Mutations in a minibinder against HssR

The target is the heme response regulator HssR from Vagococcus.

Target sequence: MPTILVIDDDRRINEFITIALEQEGFHVISALDGEEGLSIIEKNTIDLIVLDIMMPKVDGWEVASYLQQLNLDLPVLMLSAKGQLEDKLQGFKLGIADYLQKPFLIEELVARIHAILSRYQKGIEEKQVIGNTTLDSGAAQLVVAGVSHNLPKKELKLLQYFWQHTGQVLSREQVLNQVWGLDFEGDGRTLDVHVKRLRDKLISSDLQITSVRGLGYKLEEHVDEKN

Starting minibinder: PSEEERRRAEASFKALVRLLLIYFTTDDEDLKRMILRLMRIIFKRYPQLAERFAGEYEEFKKIFPSKELPELEEFMEEVREIIRRYRQ

Predicted starting complex, target first:
Amino acid sequence: MPTILVIDDDRRINEFITIALEQEGFHVISALDGEEGLSIIEKNTIDLIVLDIMMPKVDGWEVASYLQQLNLDLPVLMLSAKGQLEDKLQGFKLGIADYLQKPFLIEELVARIHAILSRYQKGIEEKQVIGNTTLDSGAAQLVVAGVSHNLPKKELKLLQYFWQHTGQVLSREQVLNQVWGLDFEGDGRTLDVHVKRLRDKLISSDLQITSVRGLGYKLEEHVDEKN
Amino acid sequence: PSEEERRRAEASFKALVRLLLIYFTTDDEDLKRMILRLMRIIFKRYPQLAERFAGEYEEFKKIFPSKELPELEEFMEEVREIIRRYRQ
């Protein structure tokens, strides 16, 4: 049951959206301003945010900016009034999943939420395959040449990040920030240990993690040498 | 009917009462129209709630006697027709 956070300072609109989404089987938490909304996000697991742009104190753009800084992979559906969207187009760089103009049809709101959640779930639950290697993110398993390995949480996040950037050199700082977070105070040996653990599980894989001297790591397809 | 189906129907009735309260207390005409549309969706799923809802509407009129709500009165004709069809 997906959990939706609705952030809108209009009590009646907020209650209406809450009722409508509850009718569709969502669990809904509501907030009447951006500050309350941010507090809820920090205390609860949220799958999607419905966010009004025009709010006093902390407006919807400030909330979206804060979410980008936290790097939570939390999809946001913005509610906009006519005319304001054109002035806020640079906000698209904040990773907004979609927009919906007021007044809106309930069917459209629900359809957009389902479309966003479907894309987000496919990115998490879909089995990803390269050669003889399958990453099953939903089961936290790596299958290499038919052999299953359980992935601890950090190894899963690390491999997911490499997989999304297959063939690209990722700097140690990029990887540490993405997997351990911007406030990580450990050293780069934490990354090296987790890379070694992944390498041990990739021994028979068509994929390998290559160290690029002075730069970082890269996941790439293994090129067999004739021997 | 399963116990979960009965629970969903009762939750939907509570939703209808909440929507009616918003309708009687808002001045936002766009919101009023959105509320009527959601109520139609709920009655399409649970036409059996129409008779109870009509009772709640009459109670709300007693609470808010000075409100003239012509679009809601027109909608109540739809509700009464649902009651007739559901009873056979």
């Amino acid at each position: 049951m997906p959990t939706i956070l609705v952030i809108d300072d209009d009590r009646r609109i907020n209650e209406f959206i809450t009722i409508a989404l509850e009718q569709e089987g969502f669990h809904v938490i509501s907030a009447l301003d951006g500050e309350e909304g941010l507090s809820i996000i920090e205390k609860n697991t949220i799958d999607l945010i419905v966010l009004d742009i025009m709010m006093p104190k902390v407006d919807g753009w400030e909330v979206a900016s804060y979410l980008q800084q936290l790097n939570l992979d939390l999809p946001v559906l913005m509610l906009s009034a006519k005319g304001q969207l054109e002035d806020k187009l640079q906000g698209f760089k904040l990773g907004i999943a979609d927009y919906l103009q007021k007044p809106f049809l309930i069917e459209e709101l629900v359809a957009r939420i389902h479309a966003i959640l479907s894309r987000y779930q496919k990115g998490i639950e879909e089995k990803q395959v390269i050669g003889n290697t399958t990453l099953d993110s939903g089961a936290a398993q790596l299958v290499v040449a038919g052999v299953s390995h359980n992935l601890p949480k950090k190894e899963l996040k690390l491999l997911q990040y490499f997989w999304q950037h297959t063939g690209q050199v990722l700097s140690r700082e990029q990887v540490l920030n993405q997997v351990w977070g911007l406030d990580f105070e450990g050293d780069g040996r934490t990354l090296d240990v987790h890379v070694k653990r992944l390498r041990d599980k990739l021994i028979s894989s068509d994929l390998q993690i290559t160290s690029v001297r002075g730069l970082g790591y890269k996941l790439e397809e293994h090129v067999d040498e004739k021997n | 009917p399963s116990e979960e189906e009965r629970r969903r129907a009762e939750a939907s009735f509570k939703a209808l009462v909440r929507l009616l309260l918003i309708y009687f207390t808002t001045d936002d005409e766009d919101l009023k129209r959105m509320i009527l549309r959601l109520m139609r969706i709920i009655f399409k799923r649970y036409p059996q709630l129409a008779e109870r809802f009509a009772g709640e509407y009459e109670e709300f009129k007693k609470i808010f006697p000075s409100k003239e709500l012509p679009e809601l009165e027109e909608f109540m004709e739809e509700v009464r027709e649902i009651i007739r069809r559901y009873r056979q």

Every structure and binding effect described here is computed, not measured.

The first mutant, p.Arg37Phe, is a better predicted binder than the starting design. In the binder's second helix, Arg37 lies against target Leu105 and Glu107 and forms a salt bridge with the latter. Phenylalanine keeps both neighbours without the charge pairing, and binder Ala15 gains contact with target Gln23. The salt bridge therefore seems dispensable. This mutant becomes the running best.

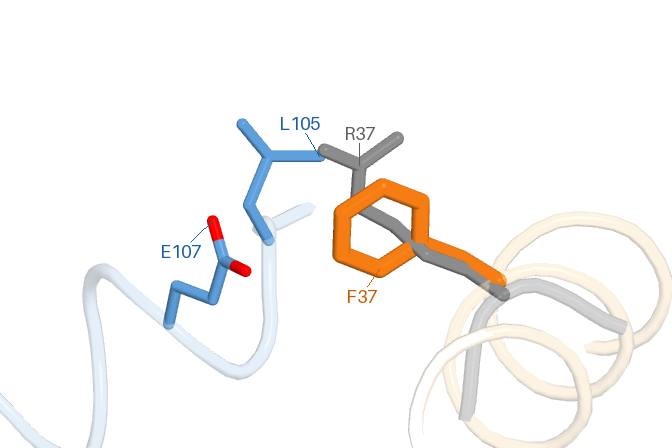
Binder p.Arg37Phe with target Leu105 and Glu107, showing the old side chain in gray, the new in orange and target residues in blue. Throughout, dashed lines are the polar contacts of just the one model drawn; the description keeps to bonds found in a majority of the models.

Adding p.Asp30Phe brings a predicted loss. In the second helix, Asp30 touches target Pro103, while the ring also reaches Phe104 and Leu105. Binder Ile22 gains target Phe16, but binder Met34 loses Pro103 and Phe104, and binder Ala15 loses target Gln23. The ring may displace Met34 from a target loop it fits better.

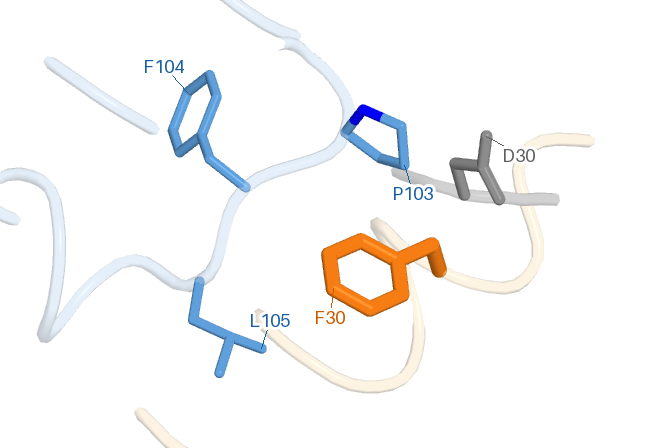
Binder p.Asp30Phe with target Pro103, Phe104 and Leu105.

The p.Leu31Lys mutant is a far poorer predicted binder. Leu31, in the second helix, nestles against target Arg12, Ile13 and Phe16. The lysine version cannot be placed reliably, plausibly because it would bury a positive charge among hydrophobic groups and beside an arginine.

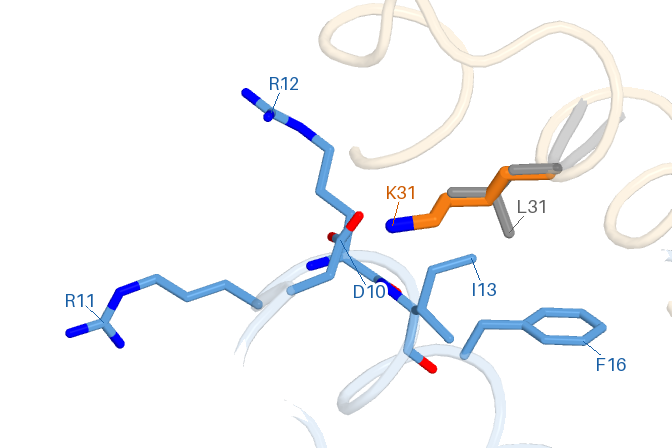
Binder p.Leu31Lys overlaid on the earlier pose, with target Asp10, Arg11, Arg12, Ile13 and Phe16.

With p.Ile42Leu, predicted binding is about the same. Either isomer rests against target Gln23 from the second helix, suggesting that branching matters little here. The running best keeps isoleucine.

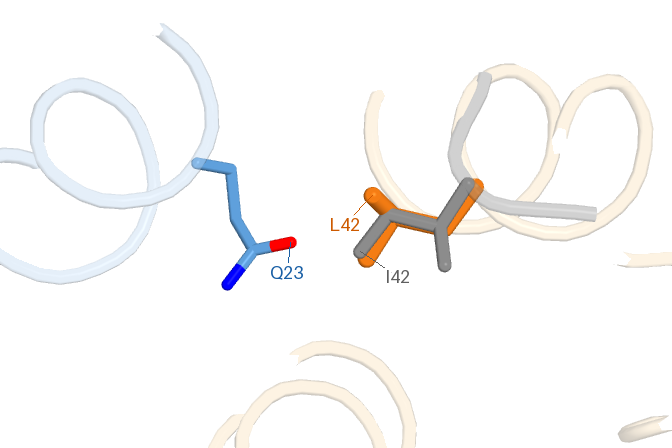
Binder p.Ile42Leu with target Gln23.

The pair p.Thr25Asp/p.Leu38Asp produces a large predicted loss. In the first helix, Asp25 replaces threonine's backbone and side-chain hydrogen bonds to target Arg12 with a salt bridge. In the second, Leu38 meets target Phe16 and Ala20, whereas Asp38 meets Phe16 and Ile106. Binder Ile42 also loses target Gln23. A carboxylate on that hydrophobic surface is a likely cost, though neither mutation is tested alone.

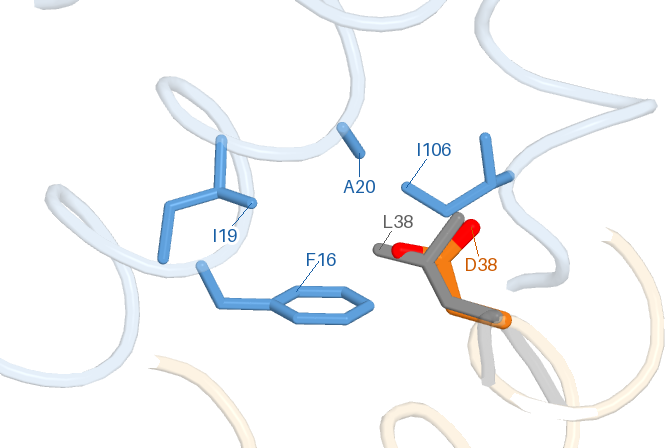
Binder p.Leu38Asp with target Phe16, Ile19, Ala20 and Ile106.

Next, p.Phe64Tyr leaves predicted binding essentially unchanged. This binder loop position has no lasting contact with the target, with or without the added hydroxyl, and the mutation is not kept.

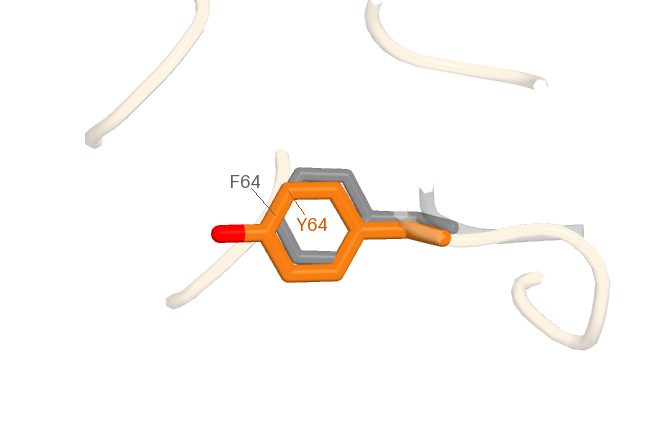
Binder p.Phe64Tyr, with no target residue near enough to draw.

Combining p.Ile22Leu/p.Ile35Met gives a poorer predicted binder. In the first helix, Leu22 retains isoleucine's contacts with target Arg12 and Glu15 and adds Phe16. In the second, Met35 touches target Phe16 as Ile35 does. However, binder Thr25 loses a hydrogen bond to target Arg12, and binder Phe37 leaves target Leu105. Either new shape may shift the helices enough to disturb these neighbours.

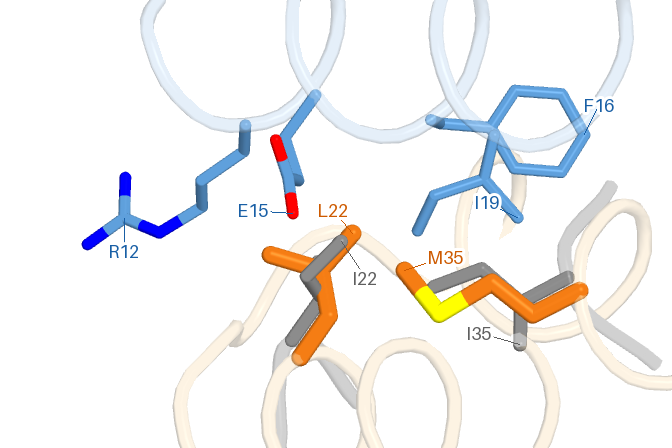
Binder p.Ile22Leu/p.Ile35Met with target Arg12, Glu15, Phe16 and Ile19.

The mutation p.Leu19Val is a predicted loss. From the binder's first helix, Leu19 spans target Phe16 and Ile19, while the shorter valine reaches only Ile19. Uncovering part of the aromatic ring probably matters, and valine's lower preference for helices may add to the cost.

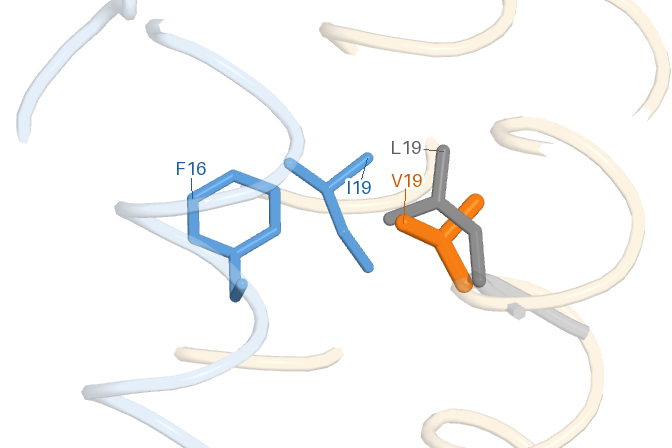
Binder p.Leu19Val with target Phe16 and Ile19.

With p.Ile22Trp/p.Met34Phe, the design is a much poorer predicted binder. In the running best, Ile22 lies along target Arg12 and Glu15, and binder Met34 fits against target Phe16, Pro103 and Phe104. The mutant yields no trustworthy model of the complex. Rigid rings may be too bulky for these sites, but either mutation could be responsible.

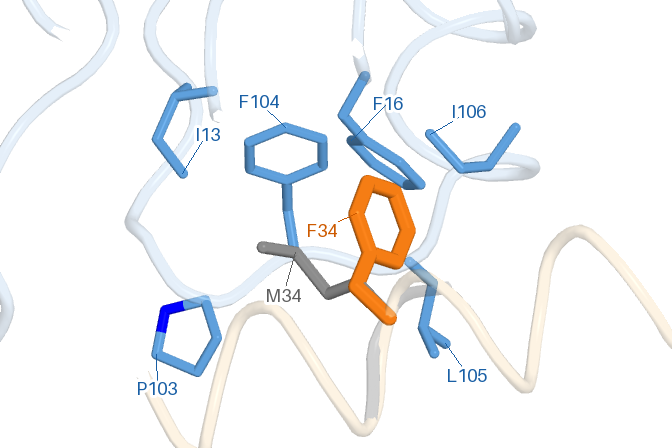
Binder p.Met34Phe overlaid on the earlier pose, with target Ile13, Phe16, Pro103, Phe104, Leu105 and Ile106.

For p.Phe43Leu, the prediction is roughly level with the running best. Although the position belongs to the binder's second helix, neither side chain steadily engages the target. Phenylalanine stays.

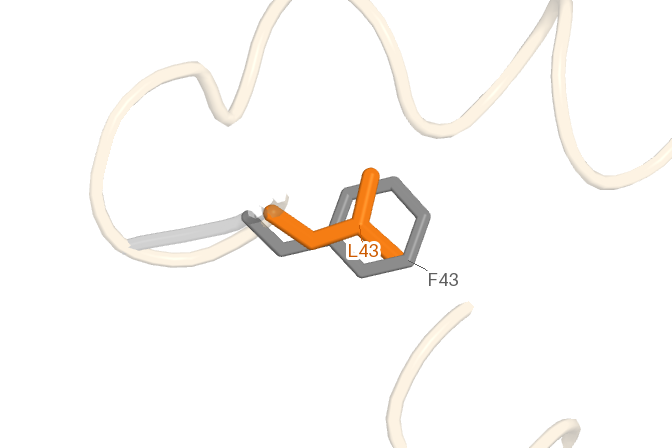
Binder p.Phe43Leu, with the old binder overlaid on the new pose and no target residue near enough to draw.

The mutant p.Phe37Glu/p.Tyr46Phe delivers a predicted gain. Glu37 gives up phenylalanine's contacts with target Leu105 and Glu107 without forming stable replacements, and binder Ala15 eases away from target Gln23. Binder loop position 46 makes no persistent target contact as tyrosine or phenylalanine. The contacts do not explain the gain, and neither mutation can be credited alone. Both enter the running best.

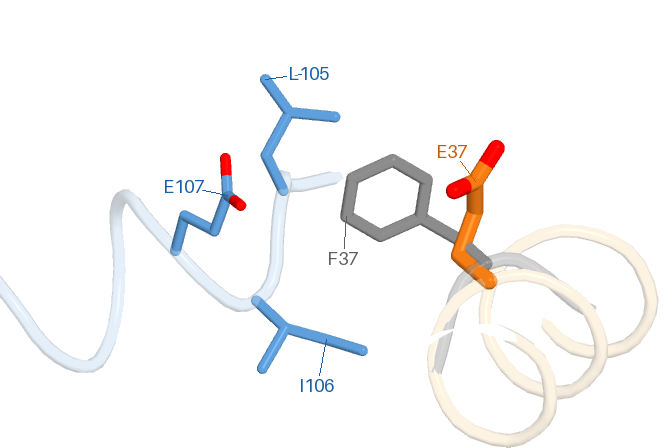
Binder p.Phe37Glu with target Leu105, Ile106 and Glu107.

On this background, p.Ala15Tyr/p.Met34Ile causes a large predicted loss. Ala15, in the first helix, only grazes target Ile19 and Gln23, while binder Met34 links target Phe16 with Pro103 and Phe104. No dependable arrangement emerges for the mutant. Tyrosine may lack room, or the branched isoleucine may lack methionine's reach and flexibility, and the two possibilities cannot be separated.

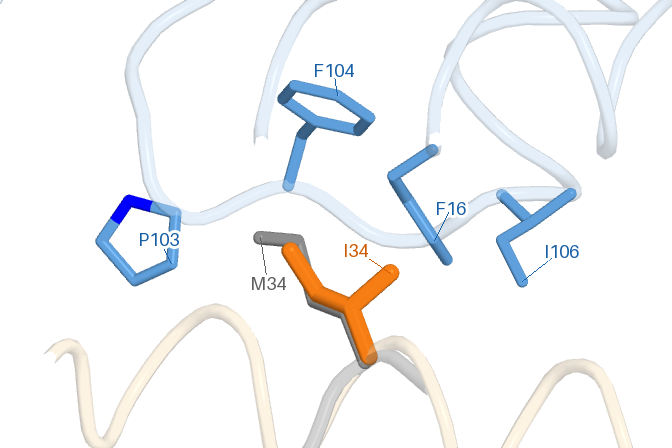
Binder p.Met34Ile overlaid on the earlier pose, with target Phe16, Pro103, Phe104 and Ile106.

Introducing p.Ser12Pro/p.Arg45Leu makes a poorer predicted binder. Ser12, in the first helix, hydrogen-bonds to target Gln23, which proline merely brushes. Arg45, in the second, hydrogen-bonds to the backbone of Gln23 and forms a salt bridge with target Glu24, whereas leucine holds no steady contact. Losing these polar links probably contributes, and proline may also strain the helix, but each mutation's share is unknown.

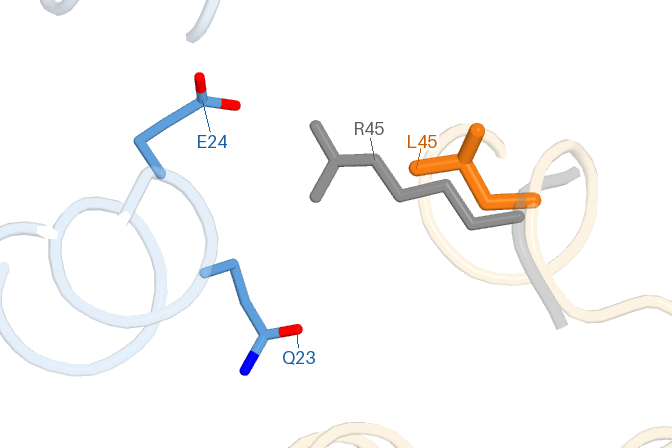
Binder p.Arg45Leu with target Gln23 and Glu24.

The p.Leu19Phe mutant shows a large predicted loss. Binder Leu19 fits against target Phe16 and Ile19, but with phenylalanine the binder's placement becomes uncertain. Together with the valine result, this suggests a site sensitive to size and shape, where valine falls short and a ring crowds the interface.

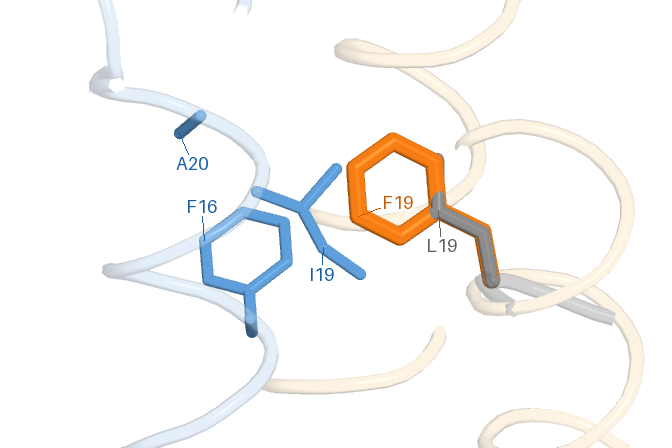
Binder p.Leu19Phe overlaid on the earlier pose, with target Phe16, Ile19 and Ala20.

The mutation p.Leu38Gln yields a far poorer predicted binder. In the running best, Leu38 sits among target Phe16, Ile19, Ala20 and Ile106, and the glutamine version finds no reliable fit. This hydrophobic patch probably leaves an amide without hydrogen-bond partners, a reading consistent with the earlier mutant carrying aspartate here.

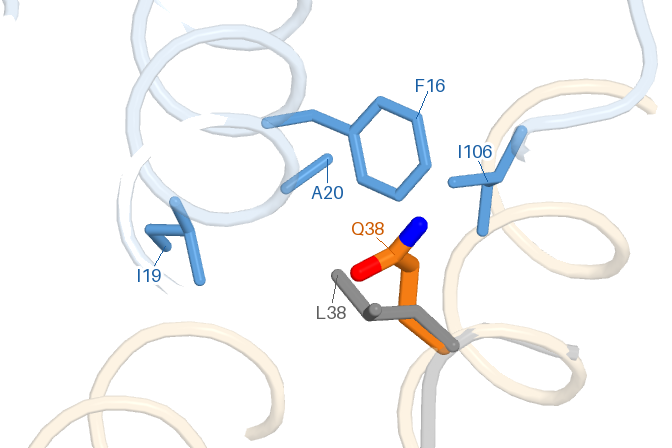
Binder p.Leu38Gln overlaid on the earlier pose, with target Phe16, Ile19, Ala20 and Ile106.

The best design overall differs from the start by p.Arg37Glu/p.Tyr46Phe. It is a far better predicted binder than the starting design, and its interface is modelled with confidence.

Final sequence: PSEEERRRAEASFKALVRLLLIYFTTDDEDLKRMILELMRIIFKRFPQLAERFAGEYEEFKKIFPSKELPELEEFMEEVREIIRRYRQ

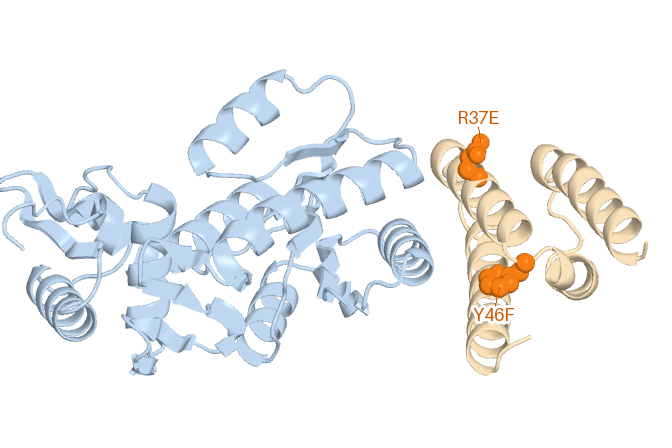
The final complex, with the target in pale blue, the binder in pale orange and the changed side chains, Glu37 and Phe46, as orange spheres.

The predictions favor a pair of helices that surrounds target Phe16 with closely fitting, nonaromatic hydrophobic side chains. The clearest evidence is for leucine at binder positions 19, 31 and 38. Binder Ile22, Met34 and Ile35 complete this surface and are worth keeping, although they are changed only in paired mutations. Binder position 42 accepts isoleucine or leucine.

Around that core, the favored design keeps polar partners: binder Ser12 for target Gln23, binder Thr25 for target Arg12, and binder Arg45 for target Gln23 and Glu24. Binder Arg18 pairs with target Glu15 and Glu22, and binder Ile41 touches target Ile106, but neither is tested. Binder Glu37 and Phe46 are favored together despite making no steady target contact.

The predictions argue against charged or polar residues in the core, against valine or phenylalanine at binder position 19, and against phenylalanine at binder position 30. An added contact is no guarantee of a predicted gain, especially when neighbouring residues lose theirs.